# Changing a nanobody's interface with a Brucellaceae protein

The target was a cytoplasmic protein from Brucellaceae, or possibly one domain of it: MSSIALNSRNITMISRLLREARKPGDTQDLRTDAARYLARRFQEGTRDEGRLQIALKQFIQKHKAMAKSAGRYDDGGGAVKREK

The starting binder was a 118-residue nanobody: EVQLVESGGGLVQPGRSLTLSCAASGFTISDYNVGWYRQAPGKQRELVAAIIDGVKLYADSVKGRFTISRDNAKNSIYLQMNSLRPEDTALYYCAADLDRSNPLLHYWGQGTQVTVSS

A model of the two together, with the target as the first chain:
Amino acid sequence: MSSIALNSRNITMISRLLREARKPGDTQDLRTDAARYLARRFQEGTRDEGRLQIALKQFIQKHKAMAKSAGRYDDGGGAVKREK
Amino acid sequence: EVQLVESGGGLVQPGRSLTLSCAASGFTISDYNVGWYRQAPGKQRELVAAIIDGVKLYADSVKGRFTISRDNAKNSIYLQMNSLRPEDTALYYCAADLDRSNPLLHYWGQGTQVTVSS
């Protein structure tokens, strides 16, 4: 089992990739989900910046596609999503 | 104008716990990536915990023992340090905006000393 070290350089790389992937209008939920995804991939052993960037882009594209589909059911009225 | 004030350090025995606090003023801490650094004598400063876009990240040396948190109502961040070891002895600093391209926000306080010794 390889160990994964997080240090200032690795955290800075993660922060930079997330900043570079931001677009105007991105929700905080998307940003947090993307950050969680990227950190998990790094902890799981993906250390190559290029691979991380590709994985992040694909995650965001998929997330936006799913949000677009859900938006047709959510009307955009600001409703709080609750399980009842 | 912009301030980060660390507190909560002290002298403790190995295996004990401490909570460090960092109060921010002059800006809204939730708008920034935040973190805790430490520097032991003769060593380079190192980031030990951070909140990046709401995700908590830890250095391997402290993972499972330290927990970073943020209280937006108090404009503060915290570092809960459990199972302290002599190698955790250092001057601890909080920081906001961990982007190296903006060094004015890299280190903002005087630090708070943590000494772990029997």
């Amino acid at each position: 089992m390889s160990s994964i070290a997080l240090n200032s350089r690795n955290i800075t790389m993660i922060s930079r990739l997330l900043r570079e992937a931001r677009k105007p209008g991105d929700t905080q939920d998307l940003r947090t989900d993307a950050a969680r995804y990227l950190a998990r991939r790094f902890q799981e052993g993906t250390r190559d910046e290029g691979r991380l960037q590709i994985a992040l882009k694909q995650f965001i594209q998929k997330h936006k596609a799913m949000a677009k589909s859900a938006g047709r059911y959510d009307d955009g009225g600001g409703a709080v999503k609750r399980e009842k | 104008e912009v301030q980060l004030v660390e507190s909560g350090g002290g002298l403790v025995q190995p295996g004990r716990s401490l909570t460090l606090s960092c109060a921010a003023s002059g800006f809204t801490i939730s708008d920034y990536n935040v973190g805790w650094y430490r520097q032991a004598p003769g060593k380079q400063r190192e980031l030990v915990a951070a909140i990046i876009d709401g995700v908590k990240l830890y250095a391997d040396s402290v993972k499972g023992r330290f927990t970073i948190s943020r209280d937006n109502a108090k404009n503060s961040i915290y570092l809960q340090m459990n199972s302290l070891r002599p190698e955790d002895t250092a001057l601890y600093y909080c920081a906001a905006d961990l982007d190296r391209s903006n060094p004015l926000l890299h280190y903002w306080g005087q630090g708070t000393q943590v000494t772990v010794s029997s």

The site was largely helical. Target L6, I11, L18, A35 and A39 offered nonpolar surface, while target R19, R22, R31 and R36 supplied positive charge. In the binder's CDR2, I52 rested against target S15, V55 against target A35 and R36, and L57 against target L6 and I11. Binder D53 formed a salt bridge with target R22 and a backbone hydrogen bond to target T32. Framework L47 met target S8 and I11, and D97 in CDR3 paired with target R19.

Residues belong to the binder unless marked as the target's, and numbering is sequential rather than by an antibody scheme. All structures and binding effects were computed, and only experiments could confirm them. Each mutant was compared with the reference, the best design up to that point.

## D53Y and H106L

D53Y with H106L was expected to hurt binding. Tyrosine removed the charge that had paired with target R22, while H106 in CDR3 had no stable contact to lose. The mutant could not be placed reliably, so the missing salt bridge was only a plausible cause.

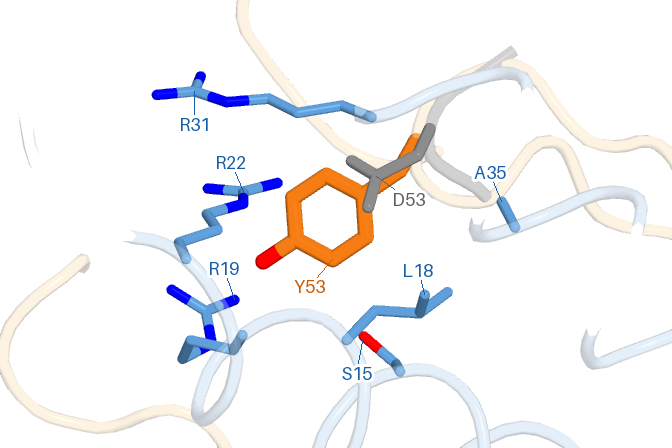
D53Y is overlaid on the reference pose near target L18, R19 and R22, with the old side chain gray, the new one orange and target residues blue. In every panel, a dashed line is a polar contact in that particular model; the text counts only contacts that most of the models share.

## D53Y, L57I and D97I

Combining D53Y, L57I and D97I was expected to hurt greatly. The acidic partners of target R22 and R19 both disappeared, and the side chain facing target L6 and I11 changed its branching. No dependable pose emerged to separate these effects.

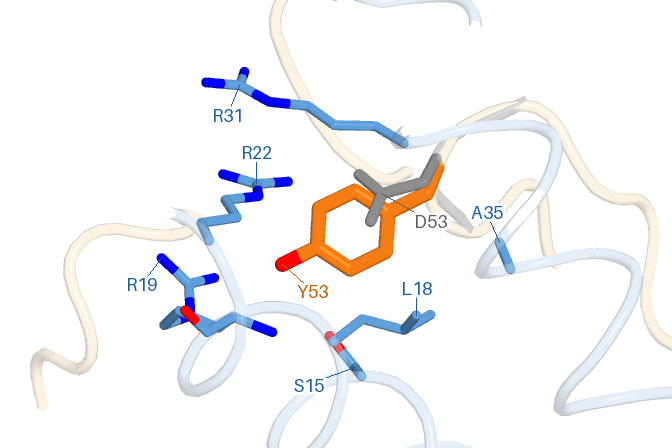
D53Y is superimposed on the reference pose beside target R19, R22 and R31.

## D97I and H106L

The CDR3 changes D97I and H106L were expected to hurt. Isoleucine could not pair with target R19 as aspartate had, and may have suited that polar neighbourhood poorly, although the mutant's placement was uncertain.

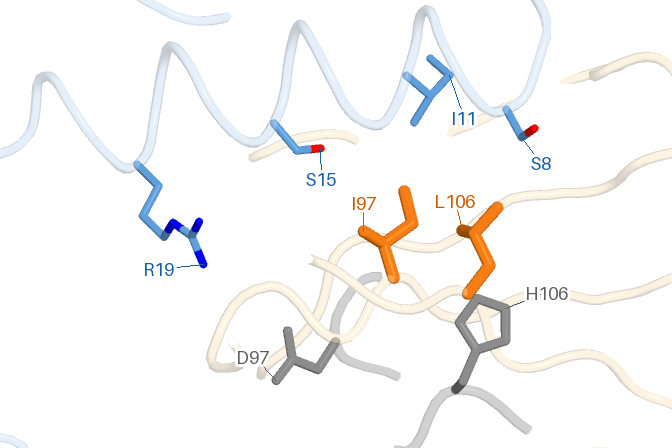
D97I and H106L appear with target S8, I11, S15 and R19.

## D53Y, D99Q and N102T

A mutant carrying D53Y, D99Q and N102T was expected to hurt binding. In CDR3, D99 had only grazed target R19, and N102 had no lasting contact. Removing two acids may have weakened attraction to the target's arginines, but no trustworthy structure was available to show it.

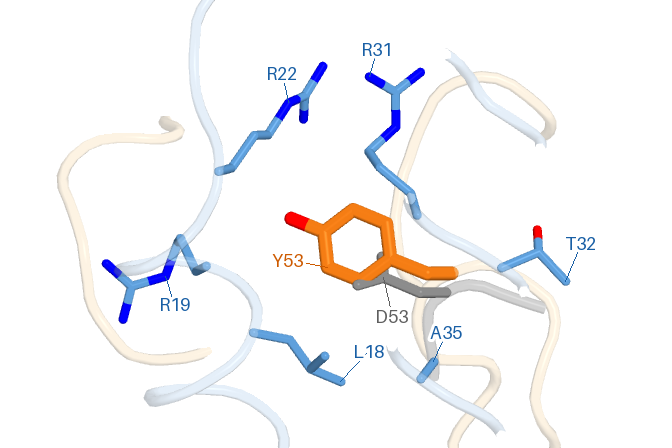
D53Y is shown among target L18, R19, R22 and T32.

## D53Y, D99Q and R100S

Together, D53Y, D99Q and R100S were expected to hurt. The same acids were lost, this time along with a CDR3 arginine that lacked a regular target partner. Removing that positive charge did not rescue the combination, whose pose remained unresolved.

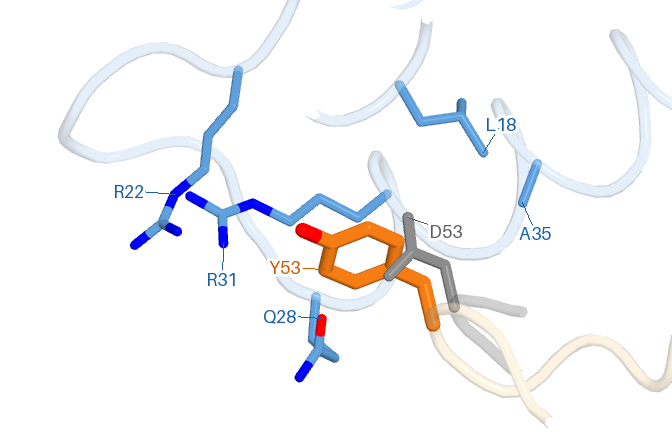
Target L18, R22, Q28 and R31 are drawn around D53Y.

## L57V, A59L and L98T

L57V, A59L and L98T were expected to hurt severely. Valine shortened the side chain lying against target L6 and I11, while leucine enlarged nearby A59, which had just brushed target L6. L98 in CDR3 had no stable contact. The redistributed bulk may have spoiled the nonpolar fit, though the new arrangement was uncertain.

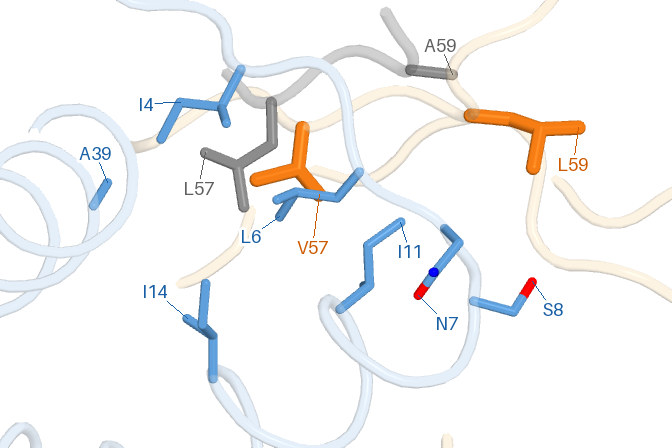
L57V and A59L appear near target L6, I11, I14 and A39.

## D53T, L57F and L98H

The combination of D53T, L57F and L98H was expected to hurt badly. Threonine gave up the salt bridge to target R22, and phenylalanine put a rigid ring where leucine had met target L6 and I11. Without a reliable pose, lost charge and crowding both remained possible explanations.

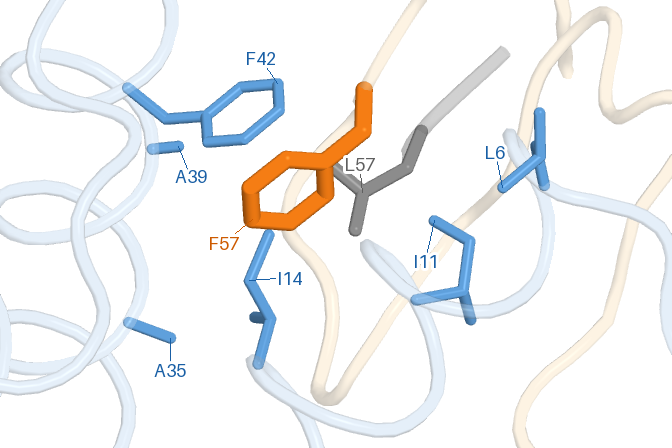
L57F is shown with target L6, I11, A39 and F42.

## N33P and L57D

Pairing N33P with L57D was expected to hurt greatly. Aspartate brought charge to a nonpolar contact, where shedding water would be costly. Proline could also have distorted CDR1, where N33 had lightly touched target S15. No convincing pose distinguished these possibilities.

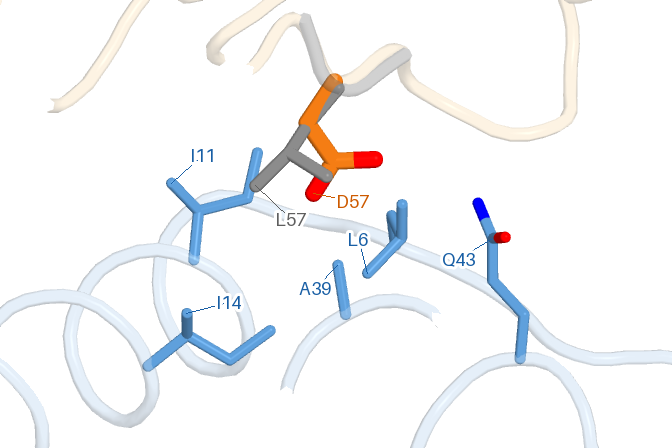
L57D is laid onto the reference pose near target L6, I11 and A39.

## V55T, A59Y and R100H

V55T, A59Y and R100H were expected to hurt. Threonine introduced a hydroxyl where valine had rested on target A35 and R36, and tyrosine added bulk near target L6. Either might have disturbed CDR2, but the complex was poorly defined. The starting design remained the reference.

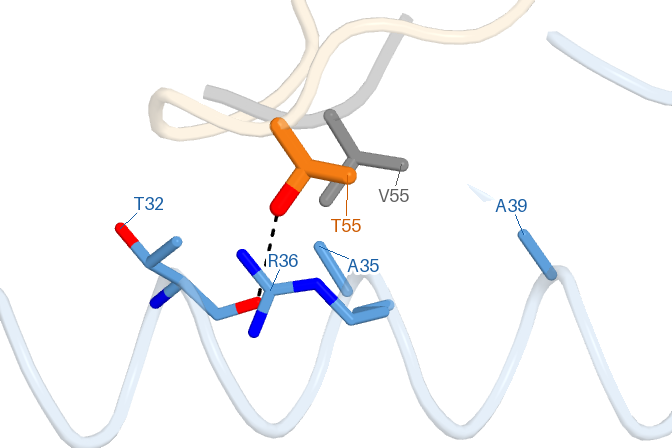
V55T appears beside target T32, A35, R36 and A39.

## I52L and D97N

I52L with D97N was expected to help binding. Whereas I52 had met target S15, L52 also reached target I11, I14 and L18. Leucine branches farther from the backbone, which may have suited this nonpolar helix face. The pose shifted, and L47 traded packing against target S8 for target L6 and N7.

N97 kept no steady contact, so the salt bridge from this position to target R19 was dispensable in this setting. Both changes were carried into the new reference.

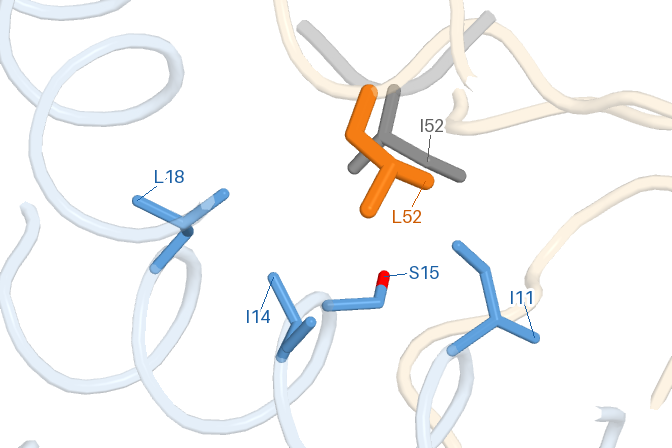
I52L is shown against target I11, I14, S15 and L18.

## L52I, D53Y and N97I

Introducing L52I, D53Y and N97I was expected to hurt severely. This removed both the leucine spanning the target helix from I11 to L18 and an acid paired with target R22, while N97 had little contact to surrender. The mutant had no well-defined placement.

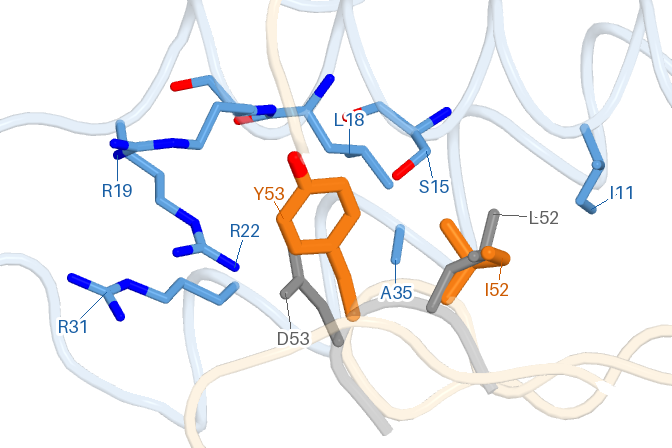
D53Y and L52I are overlaid on the reference pose near target I11, L18 and R22.

## D53N, G54R and R100Y

D53N, G54R and R100Y were expected to hurt. N53 hydrogen-bonded to the backbone of target R31, R54 met target Q28, and Y100 hydrogen-bonded to target R19. However, the salt bridge to target R22 was lost, as were hydrogen bonds from L47 to target S8 and from S101 to target R16. The new contacts apparently did not repay the losses.

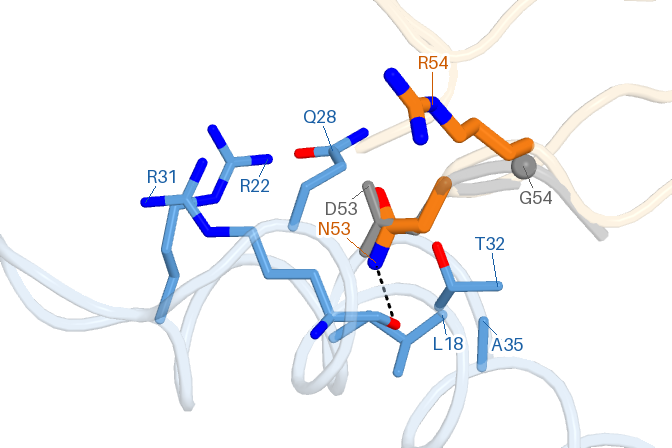
D53N and G54R appear with target R22, Q28, R31 and T32.

## D53Y and N97I

The pair D53Y and N97I was expected to hurt binding. Y53 exchanged the salt bridge for packing against target L18 and A35, and I97 only skimmed target I11. The binder shifted, gaining contacts with target A39 and Q43 but losing hydrogen bonds to target S8 and S15. The penalty was smaller than when L52I had accompanied the same pair, which supported leucine at 52.

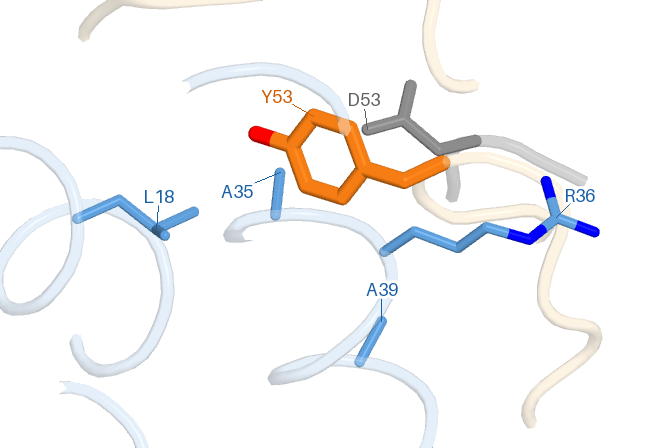
D53Y is shown near target L18, A35 and A39, with the old binder laid onto the new pose.

## L52I and L98Q

L52I with L98Q was expected to hurt greatly. L98 had made only glancing contact with target T12 and S15, so losing the broad packing of L52 seemed the likelier cause. The pose was unreliable, however, and glutamine could have contributed.

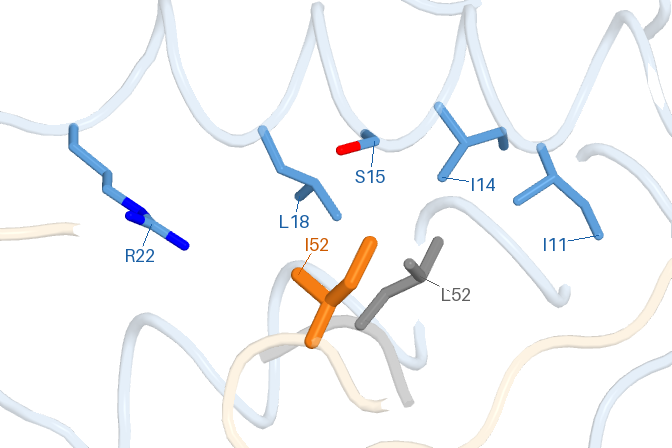
Target I11, I14, S15 and L18 are drawn beside L52I.

## V55A, L57I and D99E

V55A, L57I and D99E were expected to help greatly. A55 kept valine's contacts with target T32, A35 and R36, while I57 retained target A39 but left target L6 and I11. The longer E99 formed a salt bridge with target R22, whereas D99 had paired with target R19.

The pose shifted again. Framework Y37 met target N7, the L47 backbone bonded to that of target L6 instead of to target S8, and the Y58 backbone bonded to target Q43. L52 now packed only against target I11. Reduced bulk at 55 may have allowed this reseating, but no change was tested alone. All three entered the new reference.

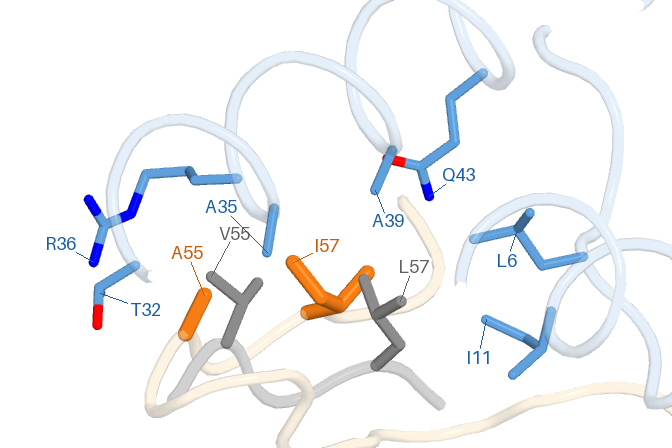
V55A and L57I appear with target L6, I11, T32, A35, R36 and A39.

## I29V, D53Y and H106L

I29V, D53Y and H106L were expected to leave binding about unchanged. Y53 lost the salt bridge but kept backbone hydrogen bonds to target Q28 and T32, lay against target S15, L18 and A35, and bonded to the backbone of target S15. L106 met target S8, while V29 in CDR1 stayed unengaged. Tyrosine may have been tolerated here because E99 offered target R22 another partner. The reference was retained.

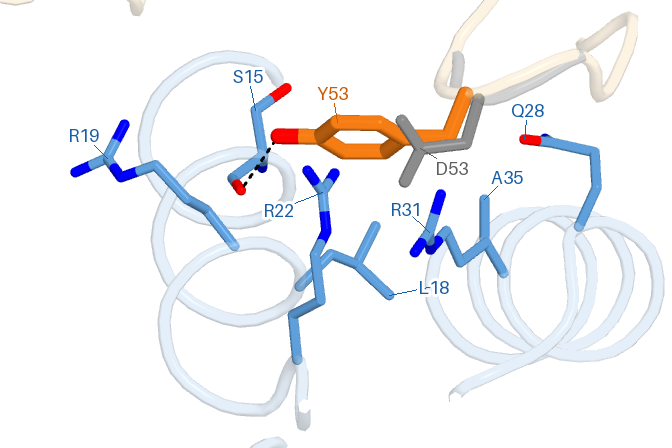
D53Y is shown among target S15, L18, R22 and A35.

## D53N, G54Y and A55S

The adjacent changes D53N, G54Y and A55S were expected to hurt badly. They removed a charge, replaced a flexible glycine near target T32, and added a hydroxyl where alanine had met target A35. Any could have disrupted CDR2, and no credible pose showed which.

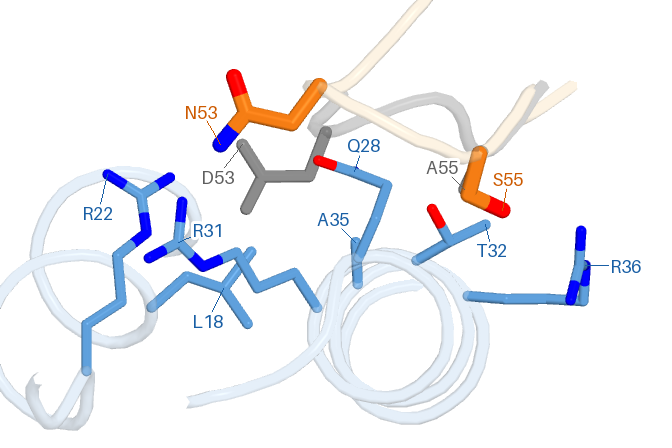
D53N and A55S are superimposed on the reference pose near target R22, T32, A35 and R36.

## L52I, I57L and N102T

L52I, I57L and N102T were expected to hurt severely. Position 52 still met target I11, position 57 still met target A39, and position 102 remained unengaged, so local contacts did not explain the result. Elsewhere, Y37 lost target N7 and framework D60 lost its salt bridge to target R40, although a potentially repulsive approach of K63 to that arginine also disappeared.

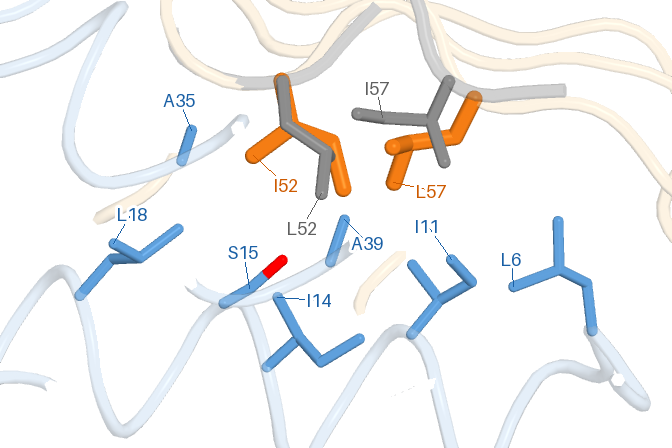
I57L and L52I appear near target L6, I11, L18 and A39.

## L52I, I57L and P103T

A mutant combining L52I, I57L and P103T was expected to hurt greatly. Contacts with target I11 and A39 persisted, and T103 in CDR3 lost proline's faint contacts with target T12 and R19. E99 gained a salt bridge to target R19, but D60 again lost target R40. The repeated loss suggested that branching at 52, 57 or both influenced how the framework sat.

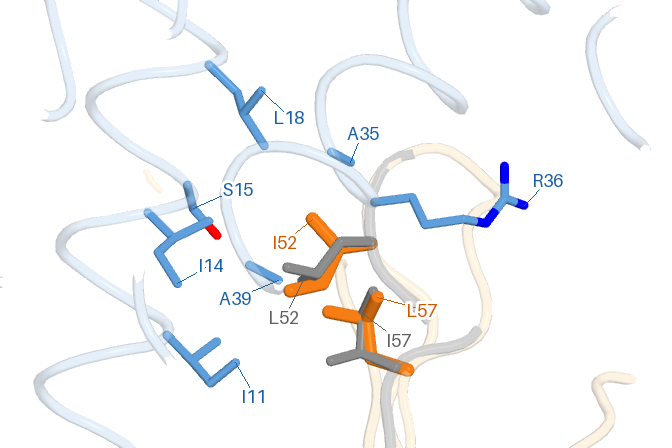
L52I and I57L are shown with target I11, I14, A35 and A39.

## The final design

The best design carried I52L, V55A, L57I, D97N and D99E. Its interface was modelled with confidence, and the changes together were expected to help binding greatly relative to the start.

Its sequence was: EVQLVESGGGLVQPGRSLTLSCAASGFTISDYNVGWYRQAPGKQRELVAAILDGAKIYADSVKGRFTISRDNAKNSIYLQMNSLRPEDTALYYCAANLERSNPLLHYWGQGTQVTVSS

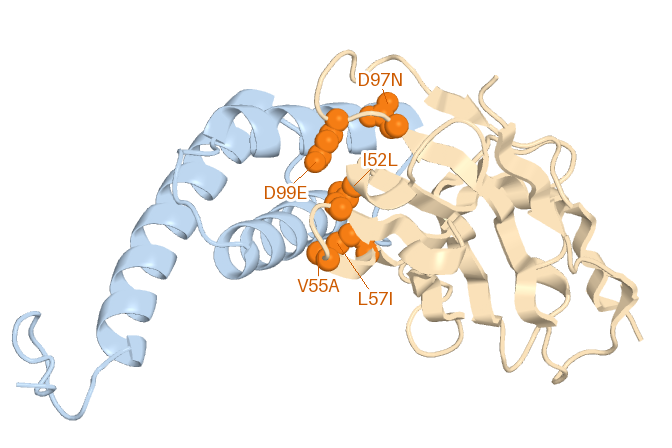
The final complex shows the target in pale blue and the binder in pale orange, with side chains that differ from the start as orange spheres.

## What the target favored

The predictions favored a precisely shaped, nonpolar CDR2: leucine at 52 against target I11, a small alanine at 55 against target T32, A35 and R36, and isoleucine at 57 against target A39. Leucine at 52 had the clearest support, while the other two were favored as part of a combination.

They also favored an acidic partner for target R22, supplied by D53 and E99. Around this core, the preferred pose held N33 against target S15, Y37, L47 and W108 along target L6 to S8, and D60 paired with target R40.

Combinations to avoid were those that restored isoleucine at 52, enlarged G54, placed a hydroxyl at 55, or put valine, phenylalanine or aspartate at 57. Replacing D53 was tolerated only in a mutant that carried E99 and left the rest of the final CDR2 intact.